Changing a nanobody against the Velvet domain of VELC

The target was the Velvet domain of the sexual development regulator VELC from Pyricularia oryzae.

Target sequence: FSTSEYHLHVRQQPVAARSCGFGERDRRVIDPPPIVQMTIDDPSATPDQMQQRLRHPFSVVHCSIYNETGEEDNSAMPEDYRQQRRLMGTLVASPFVGKDENGEDGCFFCFPDLSCRTPGSFRLKFSLVVINPADMRQGLRTPIAATAMSDVLVVYNAKDFPGMQASTPLTRKLKEQGCLISIK

Starting nanobody, numbered sequentially along the chain: QLQLQESGPGLVKPSETLSLTCTVSGGSVRAGSSLLGWIRQPPGKGLEWIGHIVYSGSTPYNPSLENRVTISVDTSKNQFSLKLSSVTAADTAVYYCARFAFSNGDYLYIDVRGQGTLVTVSS

A model of the two together, with the target as the first chain:
């Protein structure tokens, strides 16, 4: 088990959301949906090996919410809501291999259904894990291979929310290729 | 407290389909902060990852098994399942369902595992 050099960067930044509190009705997803890209720098890989690693990744990206400076995990709710998490939705994404808006191949992780319970300014942290299917021994810990931090996401009260924006070219390009992401 | 329990036949004939169900209790199959999946341990060998589910419906599988594996979710029963088609003696193993969790930015680890079920592929 040897680490190759993995990199993760935020290709589509989360910008704004309407806080959803503790209701379950309205879809108040973070807009635009974050999209994160993984790249691999492995000087020992042949071009065929690199293509296989990109197209058949055993990787996941986990999303967590941090304060505005990116220094503190802000997942916990105040003590009156101790069983609730601040960031909701599907926090673990699988890879989608396809072409970006410029026609270039990439490995993308999309988070189309994230929402945040409380107003504030936050950052999202994305953590990549590469799973080795042949080495999943009981109790074995798989270290984080790469991280990325988003720009500031502003979560508004309903009356202050500036509205949803039209889907980006990247979102549209990934959707037309079969990525499970919504278009506006 | 989350618990996982495997169920299904312990004996499967070659060329048939191995089918297992994992029942989740004390938590939701939809928990968005964790990863649910299947692993196995063939006799005298180490653990082998089979595949996992992501709540959004994407299901990456071990490429040596990819064409034979189906993992599905039944949220109404709080269950997820494994089907492995066209089995051979090489698929004899103890099968576990598991939840993987992310420790505070450092590791992915097995948080909860079922007790395991032996599936023997034999005539």
């Amino acid at each position: 088990f040897s680490t190759s050099e993995y990199h993760l960067h935020v290709r589509q930044q989360p910008v704004a959301a309407r806080s959803c509190g503790f209701g379950e009705r309205d879809r108040r997803v973070i807009d635009p949906p974050p999209i994160v890209q993984m790249t691999i720098d492995d000087p020992s890989a042949t071009p065929d090996q690199m293509q296989q690693r990109l197209r058949h990744p055993f990787s996941v990206v986990h999303c967590s919410i941090y304060n505005e400076t990116g220094e503190e995990d802000n997942s916990a709710m105040p003590e009156d809501y101790r069983q609730q998490r601040r960031l909701m939705g599907t926090l673990v994404a699988s890879p989608f291999v396809g072409k970006d808006e410029n026609g270039e191949d990439g490995c993308f992780f999309c988070f189309p259904d994230l929402s945040c319970r409380t107003p504030g300014s936050f950052r999202l942290k994305f953590s990549l894990v590469v799973i080795n299917p042949a080495d999943m021994r009981q109790g074995l810990r798989t270290p984080i291979a790469a991280t990325a931090m988003s720009d500031v996401l502003v979560v508004y009260n309903a009356k202050d929310f500036p509205g949803m924006q039209a889907s980006t070219p990247l979102t549209r390009k990934l959707k037309e290729q079969g990525c499970l992401i919504s278009i506006k | 407290q989350l618990q996982l329990q495997e169920s299904g036949p312990g004996l499967v004939k070659p060329s048939e389909t191995l089918s297992l169900t994992c029942t989740v209790s004390g938590g939701s199959v939809r928990a968005g902060s964790s990863l649910l999946g299947w692993i196995r341990q063939p006799p005298g060998k180490g653990l082998e990852w089979i595949g996992h589910i992501v709540y959004s419906g994407s299901t990456p599988y071990n490429p040596s098994l990819e064409n034979r594996v189906t993992i599905s979710v039944d949220t109404s029963k709080n269950q997820f399942s494994l089907k492995l088609s066209s089995v051979t003696a090489a698929d004899t193993a103890v099968y576990y369902c598991a939840r993987f969790a992310f420790s505070n930015g450092d590791y992915l680890y097995i948080d909860v595992r079922g007790q395991g079920t032996l599936v023997t592929v034999s005539s």

Every structure and effect on binding described here was computed, not measured.

According to the structural model, the first design, with S56L, F102H and L108Q, decreased binding. The binder's Leu108 had rested against the target's Val129 and Ile131 and paired backbones with Thr142. Glutamine hydrogen-bonded to target Arg141 instead, histidine at 102 lost target Val92, and the binder shifted. Polar groups may have suited this greasy patch poorly, outweighing the new Leu56's contacts with target Thr90 and Pro112.

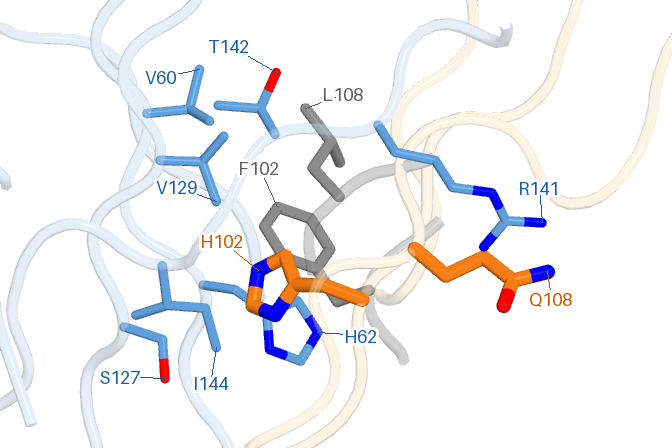
F102H and L108Q near target His62, Val129 and Arg141, with old side chains gray, new ones orange and target residues blue. Only one of the repeated predictions is pictured each time, with dashes for its possible hydrogen bonds; the description keeps to bonds found in a majority of the models.

With Y55H, N104R and D106Y introduced into the starting nanobody, predicted affinity held steady. Histidine at 55 kept the contact with target Thr90, and arginine at 104 found no lasting partner. Position 106 bonded to target Ile144 through its backbone, which either residue could supply. The changes were dropped.

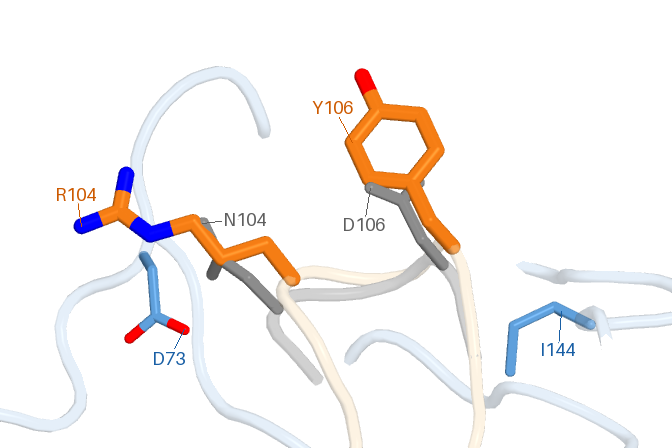
D106Y and N104R with target Asp73 and Ile144.

If G32I, L108V and Y109W were engineered into the binder, the prediction ran, the target would find it a far looser partner. Binder Gly32 and Leu108 had paired backbones with target Leu91 and Thr142, respectively. The new design could not be placed reliably, so its contacts offered no explanation.

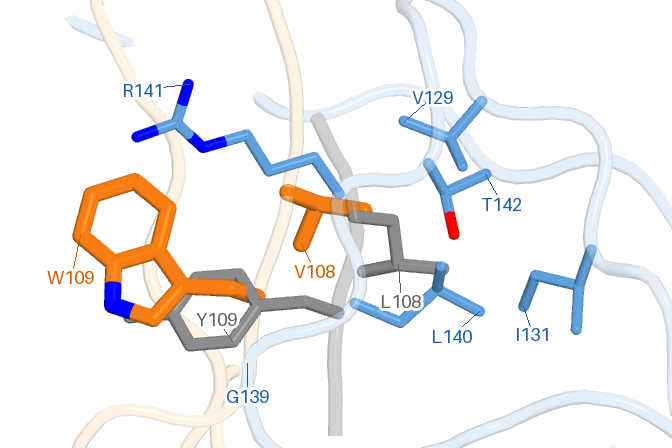
L108V and Y109W with target Val129, Ile131, Leu140 and Arg141.

Carrying G32S, Y109K and I110L, the nanobody was predicted to be a slightly stronger binder than the start. Serine kept the backbone pairing with target Leu91 and added a hydrogen bond to the backbone of Gly89, using a hydroxyl that glycine lacks. Positions 109 and 110 only grazed the target before and after, making serine a plausible but unproven cause. This design became the running best.

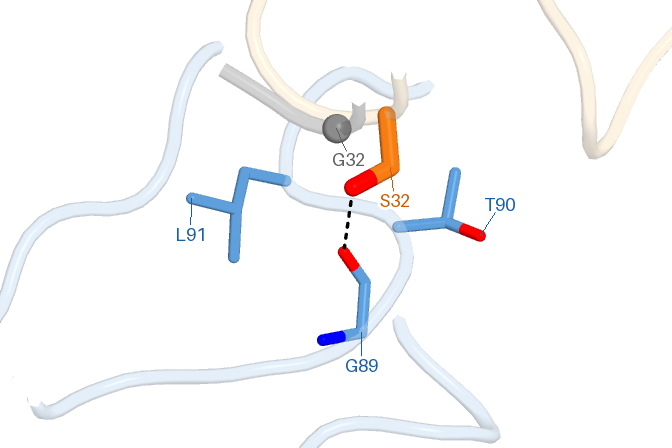
G32S beside target Gly89, Thr90 and Leu91.

After S28P and Y107F, the binder was expected to bind as before. Position 28 had no stable contact either way. Phenylalanine at 107 lay against target Arg141, as tyrosine had, and also reached Pro143, suggesting that the ring mattered more than its hydroxyl. Neither change was kept.

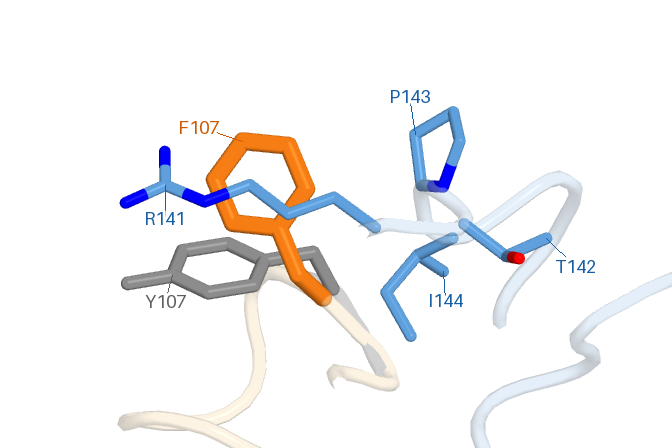
Y107F beside target Arg141 and Pro143.

In terms of predicted binding, S33D, Y107F and K109P were neither a gain nor a loss. Aspartate formed a salt bridge with target Arg85, phenylalanine moved from Arg141 to Val129, Ile131 and Thr142, and proline met Met136 and Leu140. Losses elsewhere, including binder Ser32's bond to target Gly89, may have offset these gains. The running best stayed.

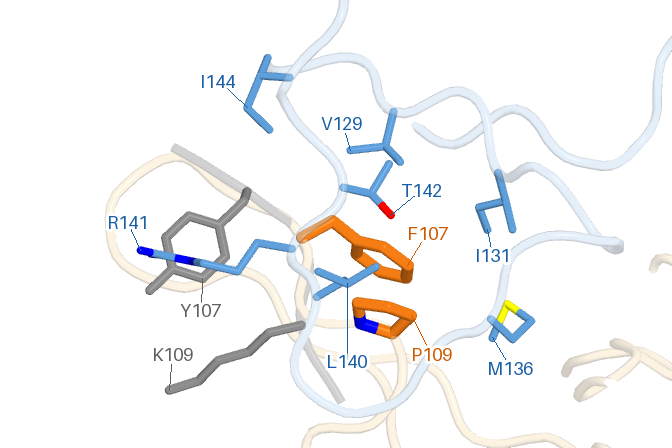
Y107F and K109P among target Val129, Ile131, Met136 and Leu140.

The structural model indicated that P60V, Y61A and F102Q decreased binding. Glutamine at 102 hydrogen-bonded to target His62 but gave up phenylalanine's contacts with Val129 and Ile144. Position 60 left target Phe58 for Ser94 and Pro95, and the binder's Trp49 lost much of its hold. Reduced hydrophobic contact was a likely cause, though no single change could be blamed.

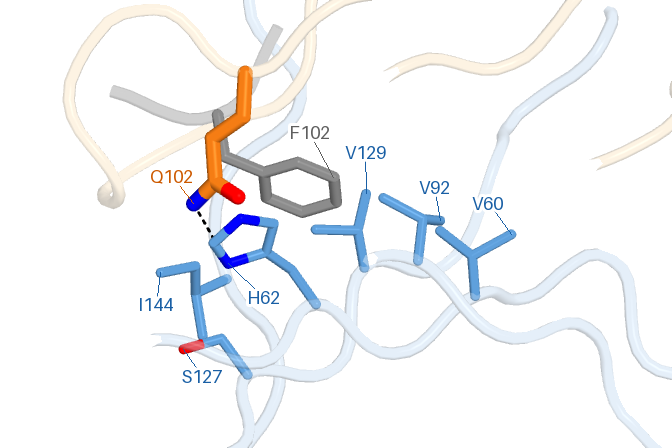
F102Q with target His62, Val129 and Ile144.

With S32N and P60W introduced, computed affinity rose. Asparagine kept serine's hydrogen bonds and also nestled against target Leu91. Proline at 60 had touched only target Phe58, whereas tryptophan spread across Pro57, Phe58 and Pro95 and bonded to the Pro57 backbone. A broad ring with a hydrogen-bond donor seemed well suited to these loops. Both changes entered the running best, their shares of the gain unresolved.

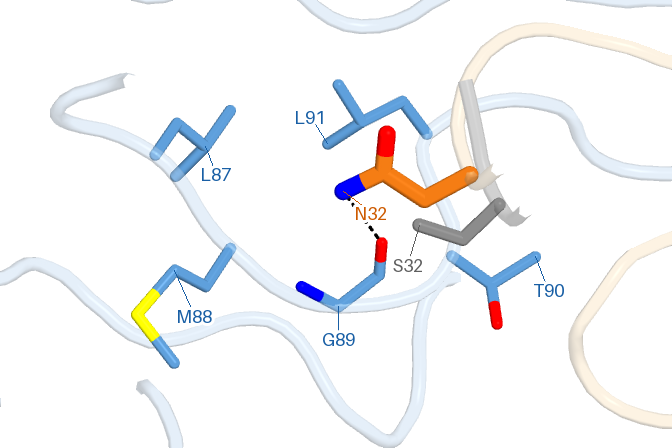
S32N beside target Gly89 and Leu91.

Given S33D, W60N and Y107F, the target was predicted to find the binder an unchanged partner. Asparagine at 60, though much smaller than tryptophan, still touched target Phe58 and Pro95 and bonded to the backbones of Pro57 and Ser59, perhaps making up for the lost bulk. Aspartate met target Leu91, and phenylalanine stayed against Arg141. The design was set aside.

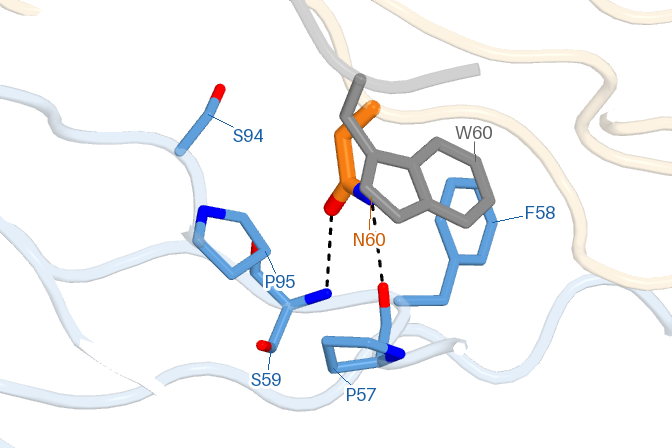
W60N with target Pro57, Phe58, Ser59 and Pro95.

Carrying N104Q, Y107E and L110Q, the nanobody was modelled as a weaker binder than the running best. Glutamate traded tyrosine's packing and hydrogen bond with target Arg141 for a salt bridge. Glutamine at 110 bonded to the backbones of target Met136 and Arg137, but lost leucine's nonpolar contact with Met136 and its pairing with Leu140. The new polar bonds may not have repaid the cost of shedding water.

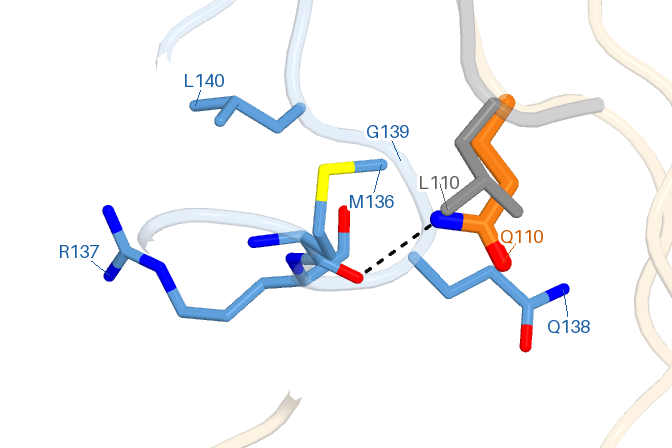
L110Q along target Met136 to Leu140.

After S33D and W60N, predicted binding remained about the same, and the running best stood. Aspartate again met target Leu91, and asparagine again bonded to the backbones of Pro57 and Ser59. This pair had fared the same with Y107F added, so the hydroxyl of binder Tyr107 appeared dispensable in that setting.

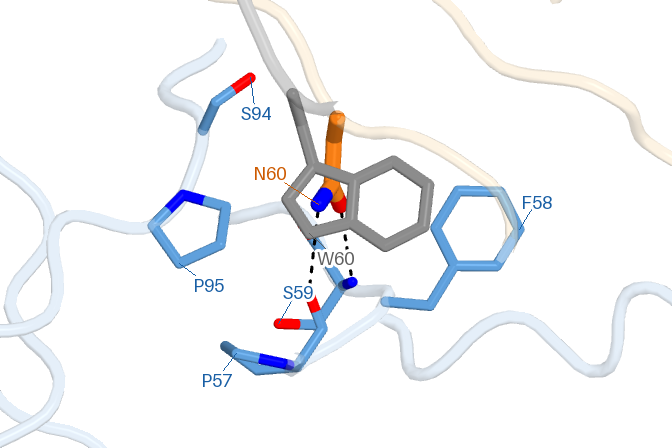
W60N beside target Pro57, Phe58 and Ser59.

For computed binding, W60T with K109E was a step backward. Threonine kept target Phe58 but lost Pro57 and Pro95, and made no hydrogen bond to the target backbone, perhaps being too short. Glutamate at 109 left target Gly139 for a salt bridge with Arg141, which did not rescue the design.

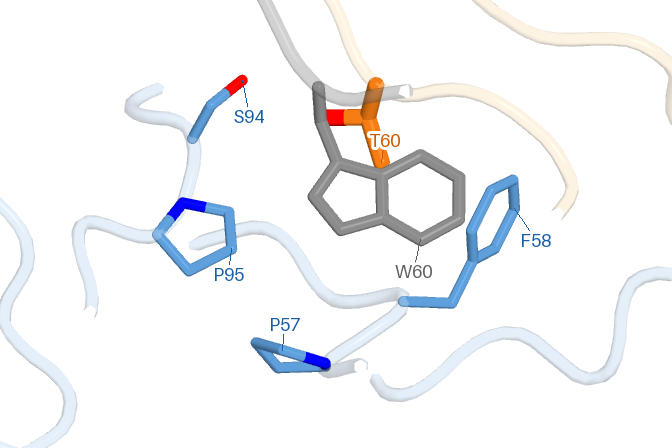
W60T with target Pro57, Phe58 and Pro95.

According to the model, N32S, W60N and Y107F weakened binding. Serine kept the hydrogen bonds at 32 but no longer pressed against target Leu91, while asparagine at 60 held only target Phe58 and Ser59. W60N and Y107F had been tolerated alongside S33D, which cast suspicion on N32S without isolating it.

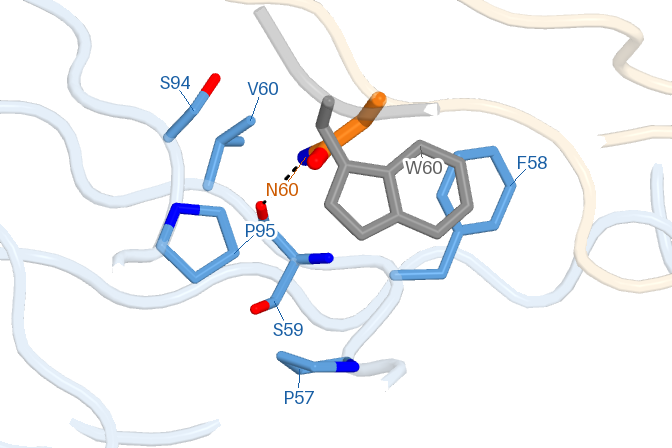
W60N near target Phe58, Ser59 and Pro95.

With W60F and Y107L introduced, predicted affinity fell sharply. Phenylalanine covered the same target residues as tryptophan but had no donor for the Pro57 backbone. Leucine only brushed target Arg141, where tyrosine had lain closely and hydrogen-bonded. The missing donor, the missing ring at 107, or both could have mattered.

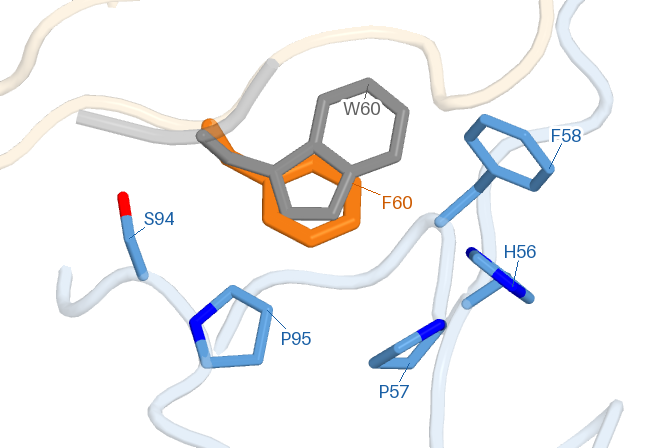
W60F with target Pro57, Phe58 and Pro95.

If Y55Q, W60N and K109E were built in, the target was expected to find the binder much the same partner. Glutamine drew back from target Gly89 and Thr90, asparagine bonded to the Ser59 backbone, and glutamate paired with Arg141. K109E had fared worse alongside W60T, again hinting that a side chain at 60 able to bond to the target backbone helped. Nothing was carried forward.

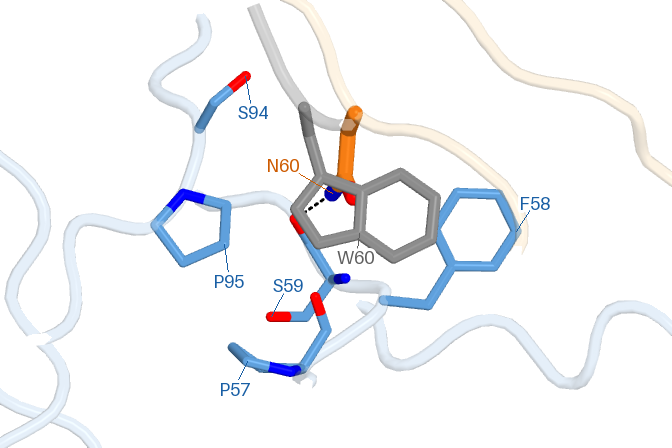
W60N beside target Phe58 and Ser59.

Carrying S33D, Y55Q, A101S and N104G, the nanobody was predicted to be a stronger binder than the running best. Binder Asn104 had lacked a steady partner, but glycine bonded through its backbone to target His62, and neighbouring binder Gly105 did likewise with target Ser127. Glycine's flexibility may have let the loop settle, though it was not tested alone. Aspartate only skimmed the target, glutamine kept target Thr90, and serine made no stable contact. All four changes were kept.

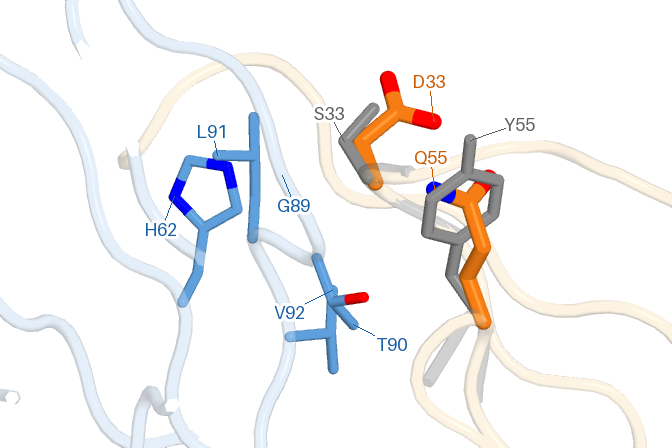
Y55Q and S33D with target His62, Thr90, Leu91 and Val92.

After A31T, N32S and G105P, the binder was expected to bind as before. Position 31 still had no steady partner, and proline preserved the bond to target Ser127 while reaching Tyr66 and Lys125. Serine lost the bond to target Gly89 but this time stayed snug against Leu91, possibly why it was tolerated. The changes were not adopted.

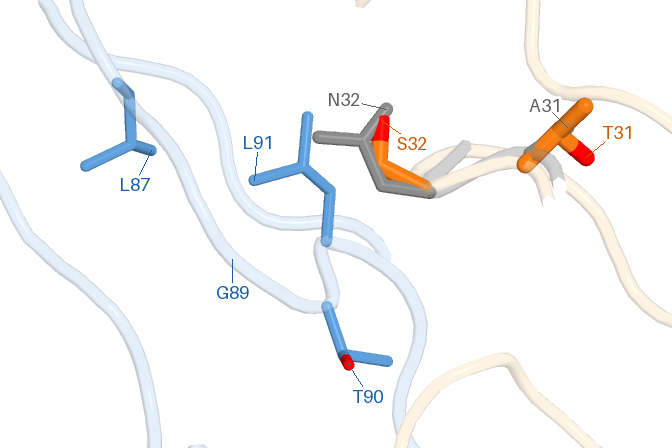
N32S and A31T beside target Gly89, Thr90 and Leu91.

In terms of predicted binding, D33Y, V54Y and L108R were a large step backward. Binder Val54 had sat against target Thr90 and Val92, and binder Leu108 against target Val129 and Ile131. Extra bulk or a charge could have disrupted those fits, but no dependable complex emerged to show it.

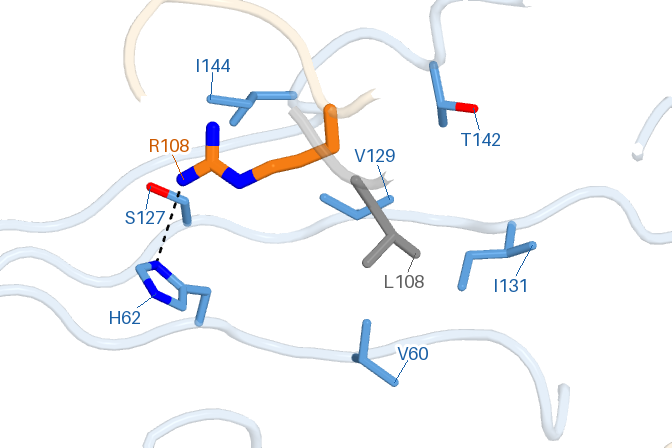
L108R with target Val129, Ile131 and Thr142.

The best design overall was the one that added S33D, Y55Q, A101S and N104G, on top of G32N, P60W, Y109K and I110L relative to the start. It was predicted to bind far better than the starting nanobody, with a confidently modelled interface.

Final sequence: QLQLQESGPGLVKPSETLSLTCTVSGGSVRANDSLLGWIRQPPGKGLEWIGHIVQSGSTWYNPSLENRVTISVDTSKNQFSLKLSSVTAADTAVYYCARFSFSGGDYLKLDVRGQGTLVTVSS

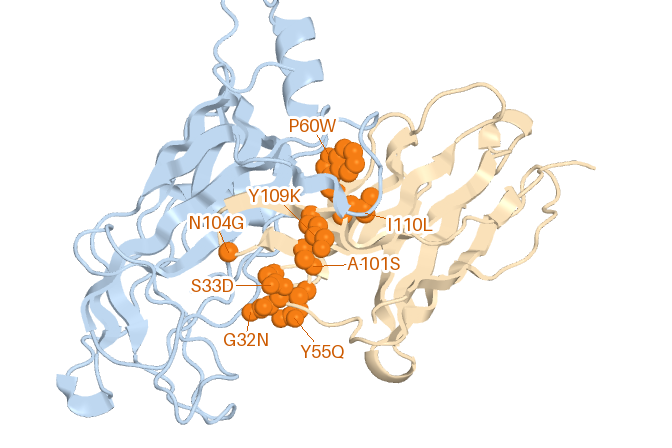
The final complex, with the target pale blue, the binder pale orange and side chains that differ from the start as orange spheres.

The predictions favored a hydrophobic core, with binder Trp49, Phe100, Phe102, Leu108 and Leu110 covering target Phe58, Val60, Val92, Val129, Ile131 and Met136. Around it lay hydrogen bonds from the binder's backbone: position 32 to target Leu91, 104 to His62, 105 to Ser127, 108 to Thr142, and 110 to Gly139 and Leu140. They favored a small polar residue at 32, an aromatic ring at 107 against target Arg141, and probably glycine at 104. At 60, tryptophan or asparagine could both touch target Phe58 and donate a hydrogen bond, although that bond was not evident in the final complex.

The predictions disfavored designs with polar replacements at 102, 108 or 110, no ring at 107, or valine, threonine or phenylalanine at 60, and designs with new salt bridges brought no gain. Because the changes always came in groups, these preferences remain inferences.